Researcher: The target is a chytrid prephenate dehydratase: MPKTAFQGISGSYSEAALIALGGQYGQLGALEPIGLETFEKCFEAVNSRTVDLAFLPFENSMNGTFHKNYDLLLTSGLIIVGEWSSRETHVLAALPGATLQNIREIRSQSEVIQQCSKFLSSLTNVNVIQGFDTAGSASYIQTNSLHNAAAICSELAAQRYGLTSLLKVGIEDDVNVTRYLLIGRQPVQPQRHESPRTSVSVVLKNIPGAFFRALSCFSLRDLNISKIESRASARTITLSTPWEYVLYIDVDGSTSDTAVARAVANLEEYGVVKVLGSYPRYIPSIDAPLSHRGIGL

The starting minibinder is: MTNEEIFEKMKRFSRKELLDALNLLAKMEKKGLSEKERVKLLKEYIKQYPPEKQEILKEFYVEYFGEDDEVFKN

Backbone model:
């Protein structure tokens, strides 16, 4: 049973996504969720062999890139071994016996409250209270027996804290999708039918045309770029340059494909390259909610 | 442009907009289109964007192909 670290407490969206992945892809060996306090501790646990994998968010369609996790990946010596994208689906959860008409107080994380603003504005005589996180809001209602309160949280959190889901709270105008990556110690060899992706980071040389030459490495080999994003590095800055810019590129294909391998090798002419991983994309069931699709595609 | 300037201008586009534009430039290069053909295609493509984004995309074209920005006059 692969022990798989996630950041958060029982009932978090990260745990819910990991359970969904393991449920759909049983051949991964019944992923055992292990909640840890911080992203750093998740990476440390993989390196120390306390767990086999980490399952961590790297992008969210509403919050953007989790730059801290890219920074940790870059310095960890670990590698991406899989991808899963999950649509965050909210429920309104309360103690058994509660009804929507009896609820006078709704608790959740501030970002979820914003996402559900149309639903919340349709309610009268309800006090909306911001908590630290969604699973913690559900736990608080259970622990304090708040019979007139509800939480907006995952279905998993409702189940774990003995709450009843009163209704699903829809995402009004936007899709809230989180891209999760599986992080391991050893590279994998994805099969072509597994829709492989290769992720690289590049610190571009300060030479004319480096950015567009780097892109040409992939395009001239008919490789599809599915992500291109820049960021100022959070890593150690040299005395002469207070900031370094890292370019993150995702391409369709595996480094076992000659075209991808040659493109990555050619890219080194234009910057310092690190292959973050070449990995399968675990594809949500065609009958699954939108949350099982990739971010922004 | 410097890498920093390019990266700051990239942020003004959504991921889809950016990838579509960069893939268009790459397609032009792969097809071996003439300068005249490329400029015609780009001018038509960028009409969907407000003027600020149109100018950024012309700058990206110039950087991609190493051409003079004069190619967009007329």
């Amino acid at each position: 049973m692969p022990k798989t670290a996630f950041q958060g407490i029982s009932g978090s969206y990260s745990e819910a996504a990991l359970i969904a992945l393991g449920g759909q892809y049983g051949q991964l060996g019944a992923l055992e969720p292990i909640g840890l306090e911080t992203f750093e501790k998740c990476f440390e646990a993989v390196n120390s062999r306390t767990v086999d994998l980490a399952f961590l968010p790297f992008e969210n369609s509403m919050n953007g890139t989790f730059h801290k996790n890219y920074d940790l990946l870059l310095t960890s010596g670990l590698i991406i071994v899989g991808e899963w994208s999950s649509r965050e689906t909210h429920v309104l959860a309360a103690l058994p016996g509660a009804t929507l008409q009896n609820i006078r107080e709704i608790r959740s994380q501030s970002e979820v409250i914003q996402q559900c603003s149309k639903f919340l504005s349709s309610l009268t005589n309800v006090n909306v209270i911001q908590g630290f996180d969604t699973a913690g809001s559900a736990s608080y209602i259970q622990t304090n027996s708040l019979h007139n309160a509800a939480a907006i949280c995952s279905e998993l959190a409702a189940q774990r804290y003995g709450l009843t889901s009163l209704l699903k709270v829809g995402i009004e105008d936007d899709v809230n999708v989180t891209r999760y990556l599986l992080i391991g110690r050893q590279p994998v060899q994805p099969q072509r039918h597994e829709s492989p992706r290769t992720s690289v980071s590049v610190v571009l040389k300060n030479i004319p045309g480096a950015f567009f030459r780097a892109l040409s490495c992939f395009s001239l080999r008919d490789l599809n770029i599915s992500k291109i994003e820049s960021r100022a590095s959070a890593r150690t800055i040299t005395l002469s340059t207070p900031w370094e810019y890292v370019l993150y590129i995702d391409v369709d294909g595996s480094t076992s494909d000659t075209a991808v391998a040659r493109a990555v090798a050619n890219l080194e002419e234009y910057g310092v390259v690190k292959v973050l991983g070449s990995y399968p994309r675990y594809i949500p069931s065609i009958d699954a909610p939108l949350s099982h699709r990739g971010i922004g595609l | 442009m410097t890498n920093e300037e390019i990266f700051e201008k990239m942020k003004r586009f959504s991921r889809k907009e950016l990838l579509d534009a960069l893939n268009l430039l790459a397609k032009m290069e792969k097809k071996g289109l003439s300068e005249k053909e490329r400029v015609k295609l780009l001018k038509e493509y960028i009409k969907q964007y407000p003027p600020e984004k149109q100018e950024i995309l012309k700058e990206f074209y110039v950087e991609y192909f190493g051409e003079d920005d004069e190619v967009f006059k007329n």

Where do they meet?

Modeller: At a largely hydrophobic patch, where the target's helical Phe211, Phe212 and Leu215 lie beside a strand carrying Ile228. Residues numbered above 200 are the target's; the rest are the binder's, whose first, second and fourth helices make the contacts. Structures and binding effects here are computed, not measured.

Researcher: With alanine in place of Leu22, does binding go down?

Modeller: No, it is predicted to rise sharply, and this variant becomes the reference. In the second helix, Leu22 touches Leu215 and Ile228; alanine keeps only Leu215. The binder shifts, giving up Asn3's contacts while Arg15 gains hydrogen bonds to the backbone of Ile225 and Ser226. Less bulk seems to let the helix settle better.

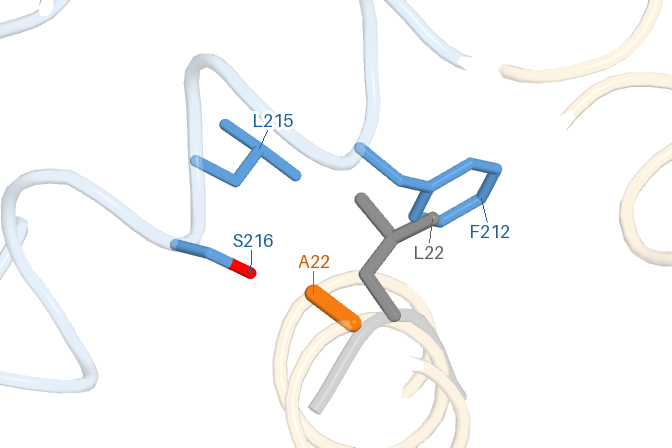
Alanine (orange) in place of Leu22 (gray, overlaid on the new pose), near the target's Phe212, Leu215 and Ser216 (blue). The close-ups each come from a single predicted structure, whose polar contacts are dashed; the text follows the consensus of the predictions, so the two can differ.

Researcher: What happens with valine in place of Met10?

Modeller: Predicted binding stays about level, so the reference stands. This first-helix position keeps Phe211 but loses Ile228, suggesting that methionine's extra reach is dispensable.

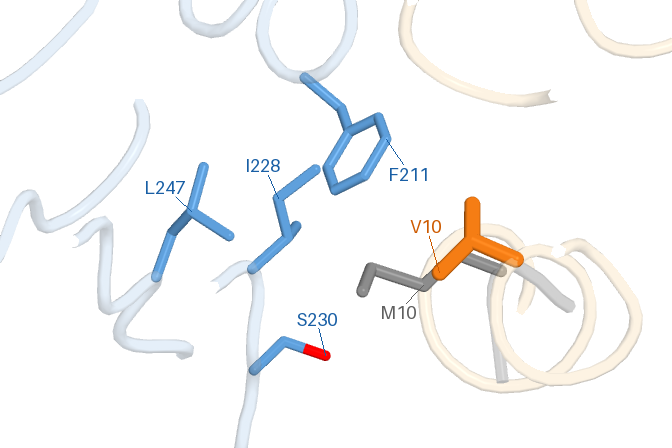
Valine in place of Met10, with Phe211, Ile228, Ser230 and Leu247.

Researcher: Say we put threonine in place of Asn23. Gain, loss or no real change?

Modeller: No real change is predicted, and asparagine stays. Either small polar side chain hydrogen-bonds to Ser219. Nearby, Lys27 picks up Leu220, while Leu19 trades Leu215 for Ser219.

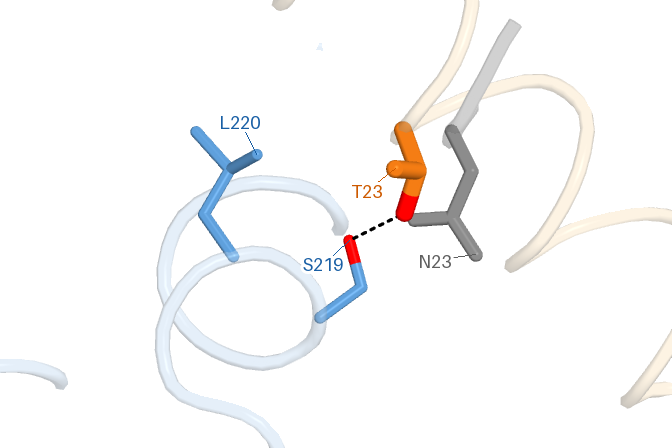
Threonine in place of Asn23, with Ser219 and Leu220.

Researcher: Is a variant with lysine in place of Arg15, alanine in place of Leu18, asparagine in place of Leu19 and tyrosine in place of Glu29 a better binder?

Modeller: No, it is predicted to be far poorer. Its position on the target is too uncertain to describe new contacts. The mutations disturb Arg15's backbone bonding, the leucines' hydrophobic packing and Glu29's salt bridge to Arg213 together, so none can be singled out.

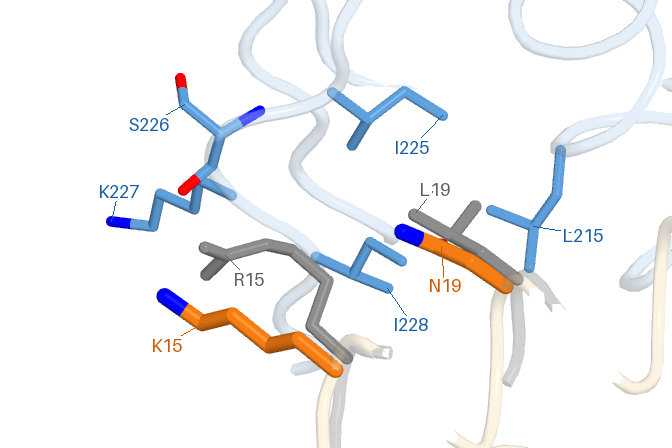
Lysine in place of Arg15 and asparagine in place of Leu19, overlaid on the reference pose near Leu215 and Ile225 through Ile228.

Researcher: Would glutamine in place of Arg15 outcompete the reference?

Modeller: No, it is expected to lose heavily. Arginine lies along Ile225 through Ile228, bonding to the backbone of Ile225 and Ser226. The shorter glutamine bonds to Ile228's backbone instead, and Phe7 and Leu18 lose some packing. Arginine's reach and its hydrogen-donating tip probably both matter.

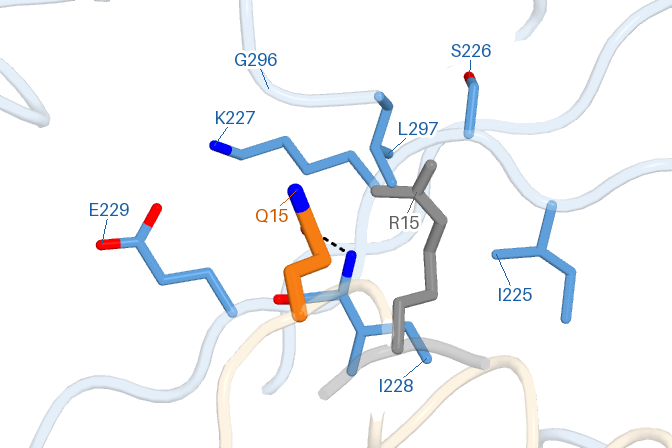
Glutamine in place of Arg15, with Ile225 through Glu229.

Researcher: With phenylalanine in place of Met10, does binding drop?

Modeller: Yes, steeply in the prediction. The ring touches Phe212 rather than Phe211 and Ile228, and Glu63 loses its hydrogen bonds to Gly209. Since valine is tolerated, the trouble is probably the rigid ring's bulk.

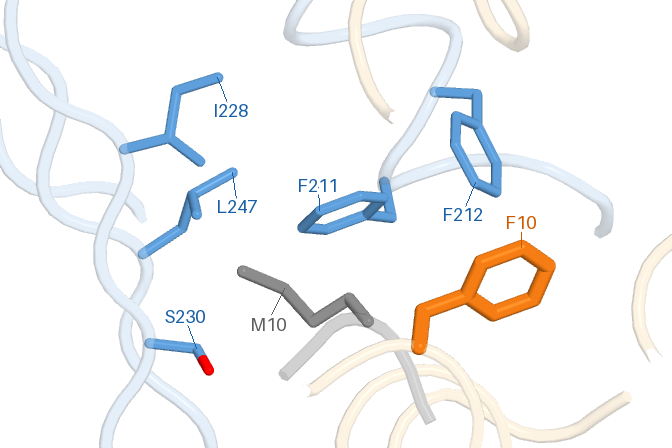
Phenylalanine in place of Met10, with Phe211, Phe212 and Ile228.

Researcher: What happens with arginine in place of Glu4, Met10 and Glu63, plus tryptophan in place of Arg15?

Modeller: Predicted binding deteriorates greatly. Arg4 still touches Tyr245, Arg10 bonds to Ser230, and Arg63 to Asn206. Trp15 packs against Phe211, Leu215 and Ile228 but lacks the bonds to Ile225 and Ser226. That loss may contribute, as may a charge beside Phe211, but the effects are entangled.

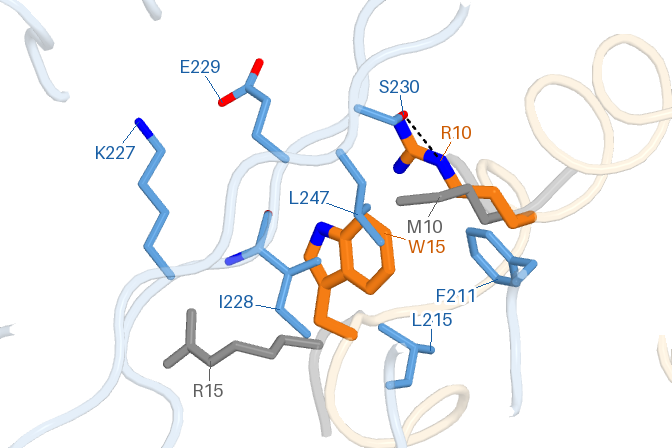
Tryptophan in place of Arg15 and arginine in place of Met10, with Phe211, Leu215, Ile228 and Ser230.

Researcher: Say we put asparagine in place of Arg15. Gain or loss?

Modeller: A large predicted loss. Asparagine touches only Ile228, and further along the helix Leu19 loses Leu215 and Asn23 loses Ser219. Like glutamine, it seems too short to anchor the helix.

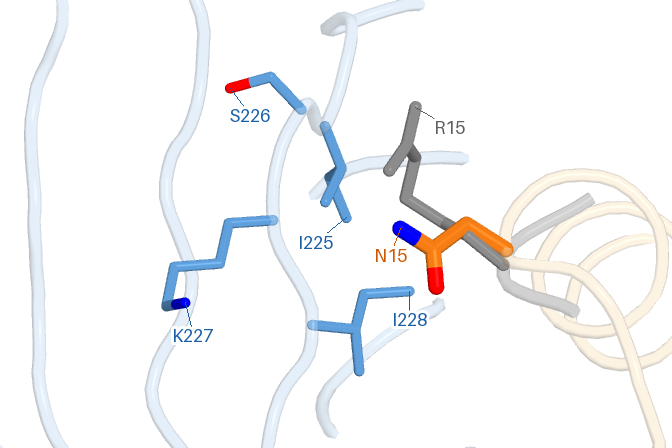
Asparagine in place of Arg15, with Ile225 through Ile228.

Researcher: Does the binder improve with tryptophan in place of Glu4, isoleucine in place of Met10, tyrosine in place of Glu63 and aspartate in place of Tyr64?

Modeller: No, it is modelled as much poorer. Trp4 keeps Tyr245, Ile10 keeps Phe211, and Tyr63 gains packing on Phe211 and Phe212. However, Tyr64 in the fourth helix covers Gly209, Phe212 and Arg213, whereas aspartate touches only Gly209. Exchanging that ring for a charge beside a hydrophobic surface is one possible cause.

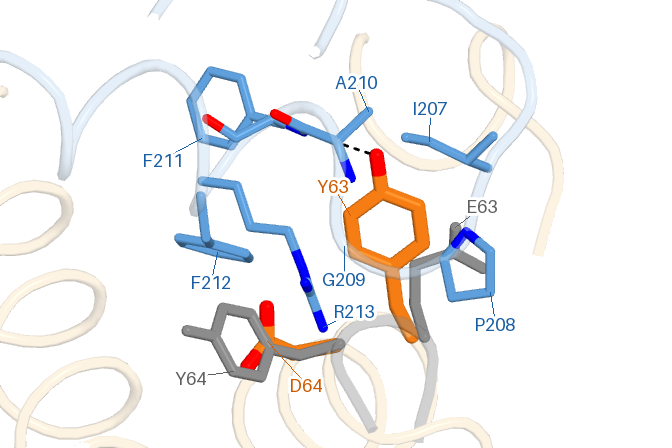
Tyrosine in place of Glu63 and aspartate in place of Tyr64, with Gly209 through Arg213.

Researcher: Would proline in place of Glu4 outcompete the reference?

Modeller: Plausibly not; the predictions are evenly matched, so glutamate stays. Proline still rests against Tyr245 without glutamate's hydrogen bond, which therefore seems to matter little. Proline is also often tolerated near a helix's start.

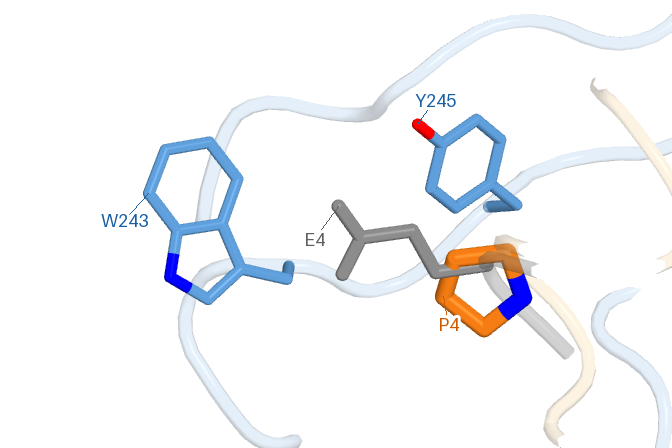
Proline in place of Glu4, with Trp243 and Tyr245.

Researcher: With lysine in place of Glu4, valine in place of Leu19, threonine in place of Asn23 and glutamate in place of Gly66, does binding fall?

Modeller: No, it is predicted to rise, and this variant becomes the reference. Lys4 rests on Tyr245, and Val19 keeps Ile225 while releasing Leu215 and Ile228. Thr23 bonds to Ser219, and Lys27 again reaches Leu220. In a loop, Glu66 lies against Pro208, which glycine only grazes. The gain belongs to the set as a whole.

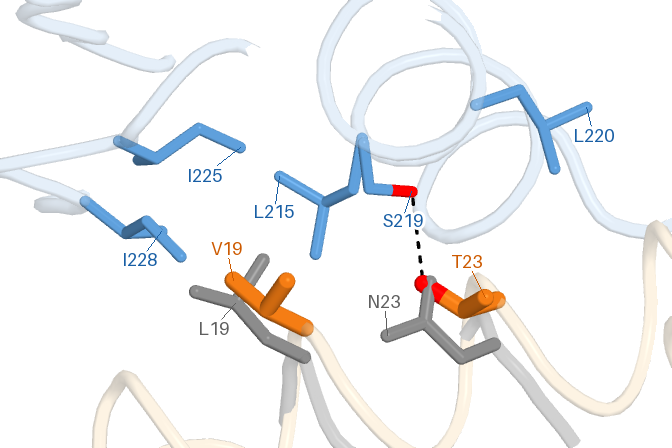
Valine in place of Leu19 and threonine in place of Asn23, with Leu215, Ser219, Leu220 and Ile225.

Researcher: What happens with arginine in place of Lys4 and Lys11, leucine in place of Phe60 and alanine in place of Tyr64?

Modeller: Binding probably deteriorates, by the prediction. Arg4 keeps Tyr245, Arg11 brushes Ser230, and Leu60 still meets Phe212. Ala64 bonds to Arg213 through its backbone but loses tyrosine's packing. Less aromatic cover around Phe212 could explain it, though no mutation is isolated.

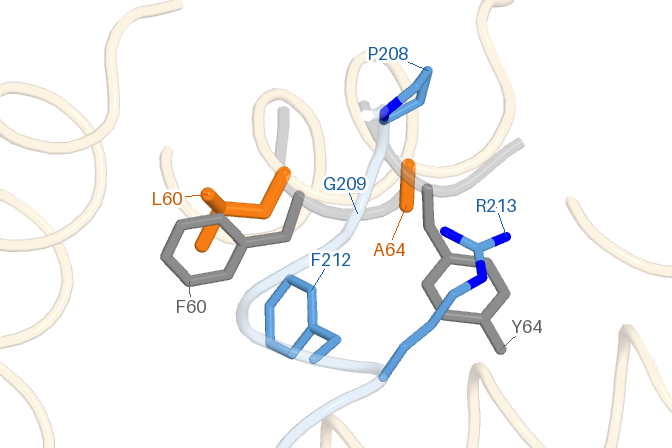
Alanine in place of Tyr64 and leucine in place of Phe60, with Gly209, Phe212 and Arg213.

Researcher: Say we put leucine in place of Ala22. Gain or loss?

Modeller: A large loss is predicted. Both residues touch Phe212 and Leu215 in this reference, but with leucine, Leu18 loses Phe211 and Phe212, and Phe7 loses Leu247. The larger side chain apparently props its neighbours away from the target.

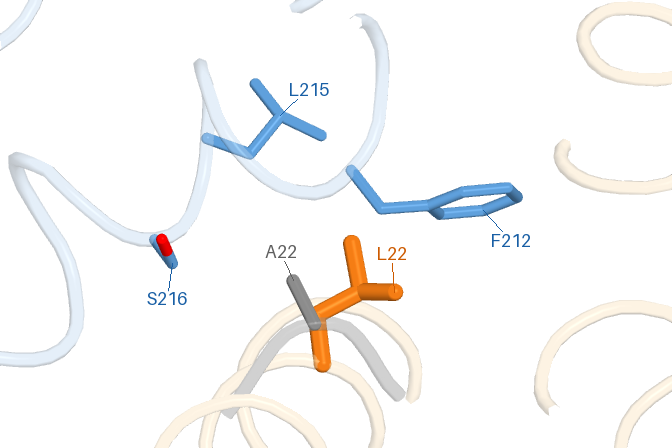
Leucine in place of Ala22, with Phe212, Leu215 and Ser216.

Researcher: Is the binder better with glutamine in place of Met10 and Lys11, phenylalanine in place of Arg15 and methionine in place of Glu63?

Modeller: No, far poorer in the prediction. Gln10 keeps Phe211 and bonds to Ser230, which Gln11 only skims. Phe15 touches Ser226 and Ile228 but cannot make arginine's hydrogen bonds, and Met63 loses the bond to Gly209. This fits the other Arg15 replacements, although any of these mutations could contribute.

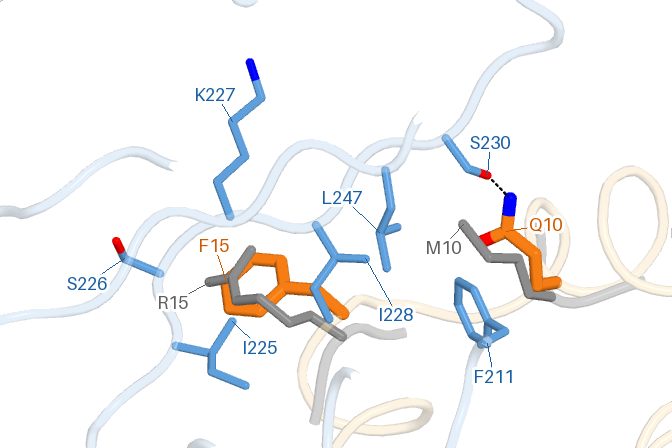
Phenylalanine in place of Arg15 and glutamine in place of Met10, with Phe211, Ser226, Ile228 and Ser230.

Researcher: Would asparagine in place of Thr23 outcompete the reference?

Modeller: No, it is expected to lose. The bond to Ser219 survives, but Lys27 leaves Leu220. These residues are on par in the earlier comparison, so threonine's advantage seems to depend on the accompanying mutations; the contacts do not fully explain why.

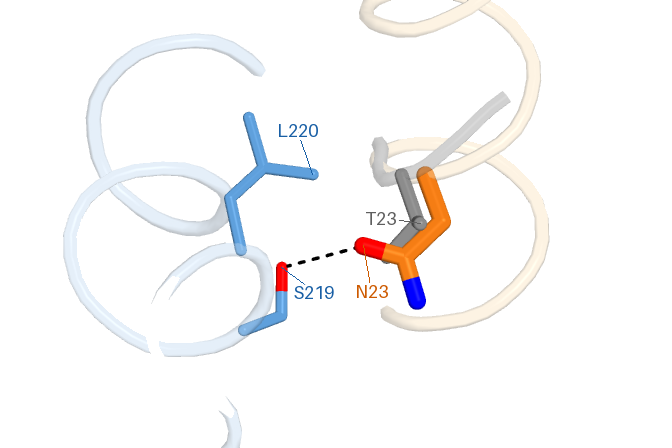
Asparagine in place of Thr23, with Ser219 and Leu220.

Researcher: Which design comes out best overall?

Modeller: The one carrying Lys4, Val19, Ala22, Thr23 and Glu66, predicted to bind far better than the start: MTNKEIFEKMKRFSRKELVDAATLLAKMEKKGLSEKERVKLLKEYIKQYPPEKQEILKEFYVEYFEEDDEVFKN

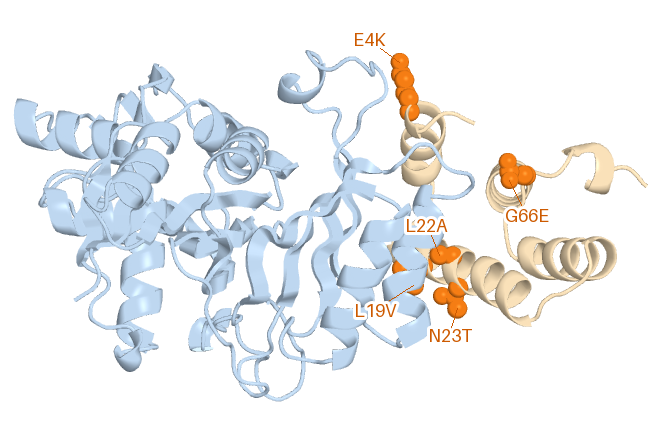
The final complex, with the target pale blue, the binder pale orange and side chains that differ from the start as orange spheres.

Researcher: What does this target want from a binder?

Modeller: The predictions favor a small residue at 22, facing Phe212 and Leu215, and arginine at 15, bonding to the backbone of Ile225 and Ser226. Around Phe211 and Phe212 they keep hydrophobic side chains: Phe7, Leu18, Phe60 and Tyr64, with methionine or valine at 10. Support for those first four comes only from contacts or combined mutations. Threonine at 23 suits Ser219 in the final setting, Glu29 pairs with Arg213, and position 4 appears permissive. They disfavor leucine's bulk at 22, phenylalanine at 10 and replacing Arg15, even with a residue that makes new contacts.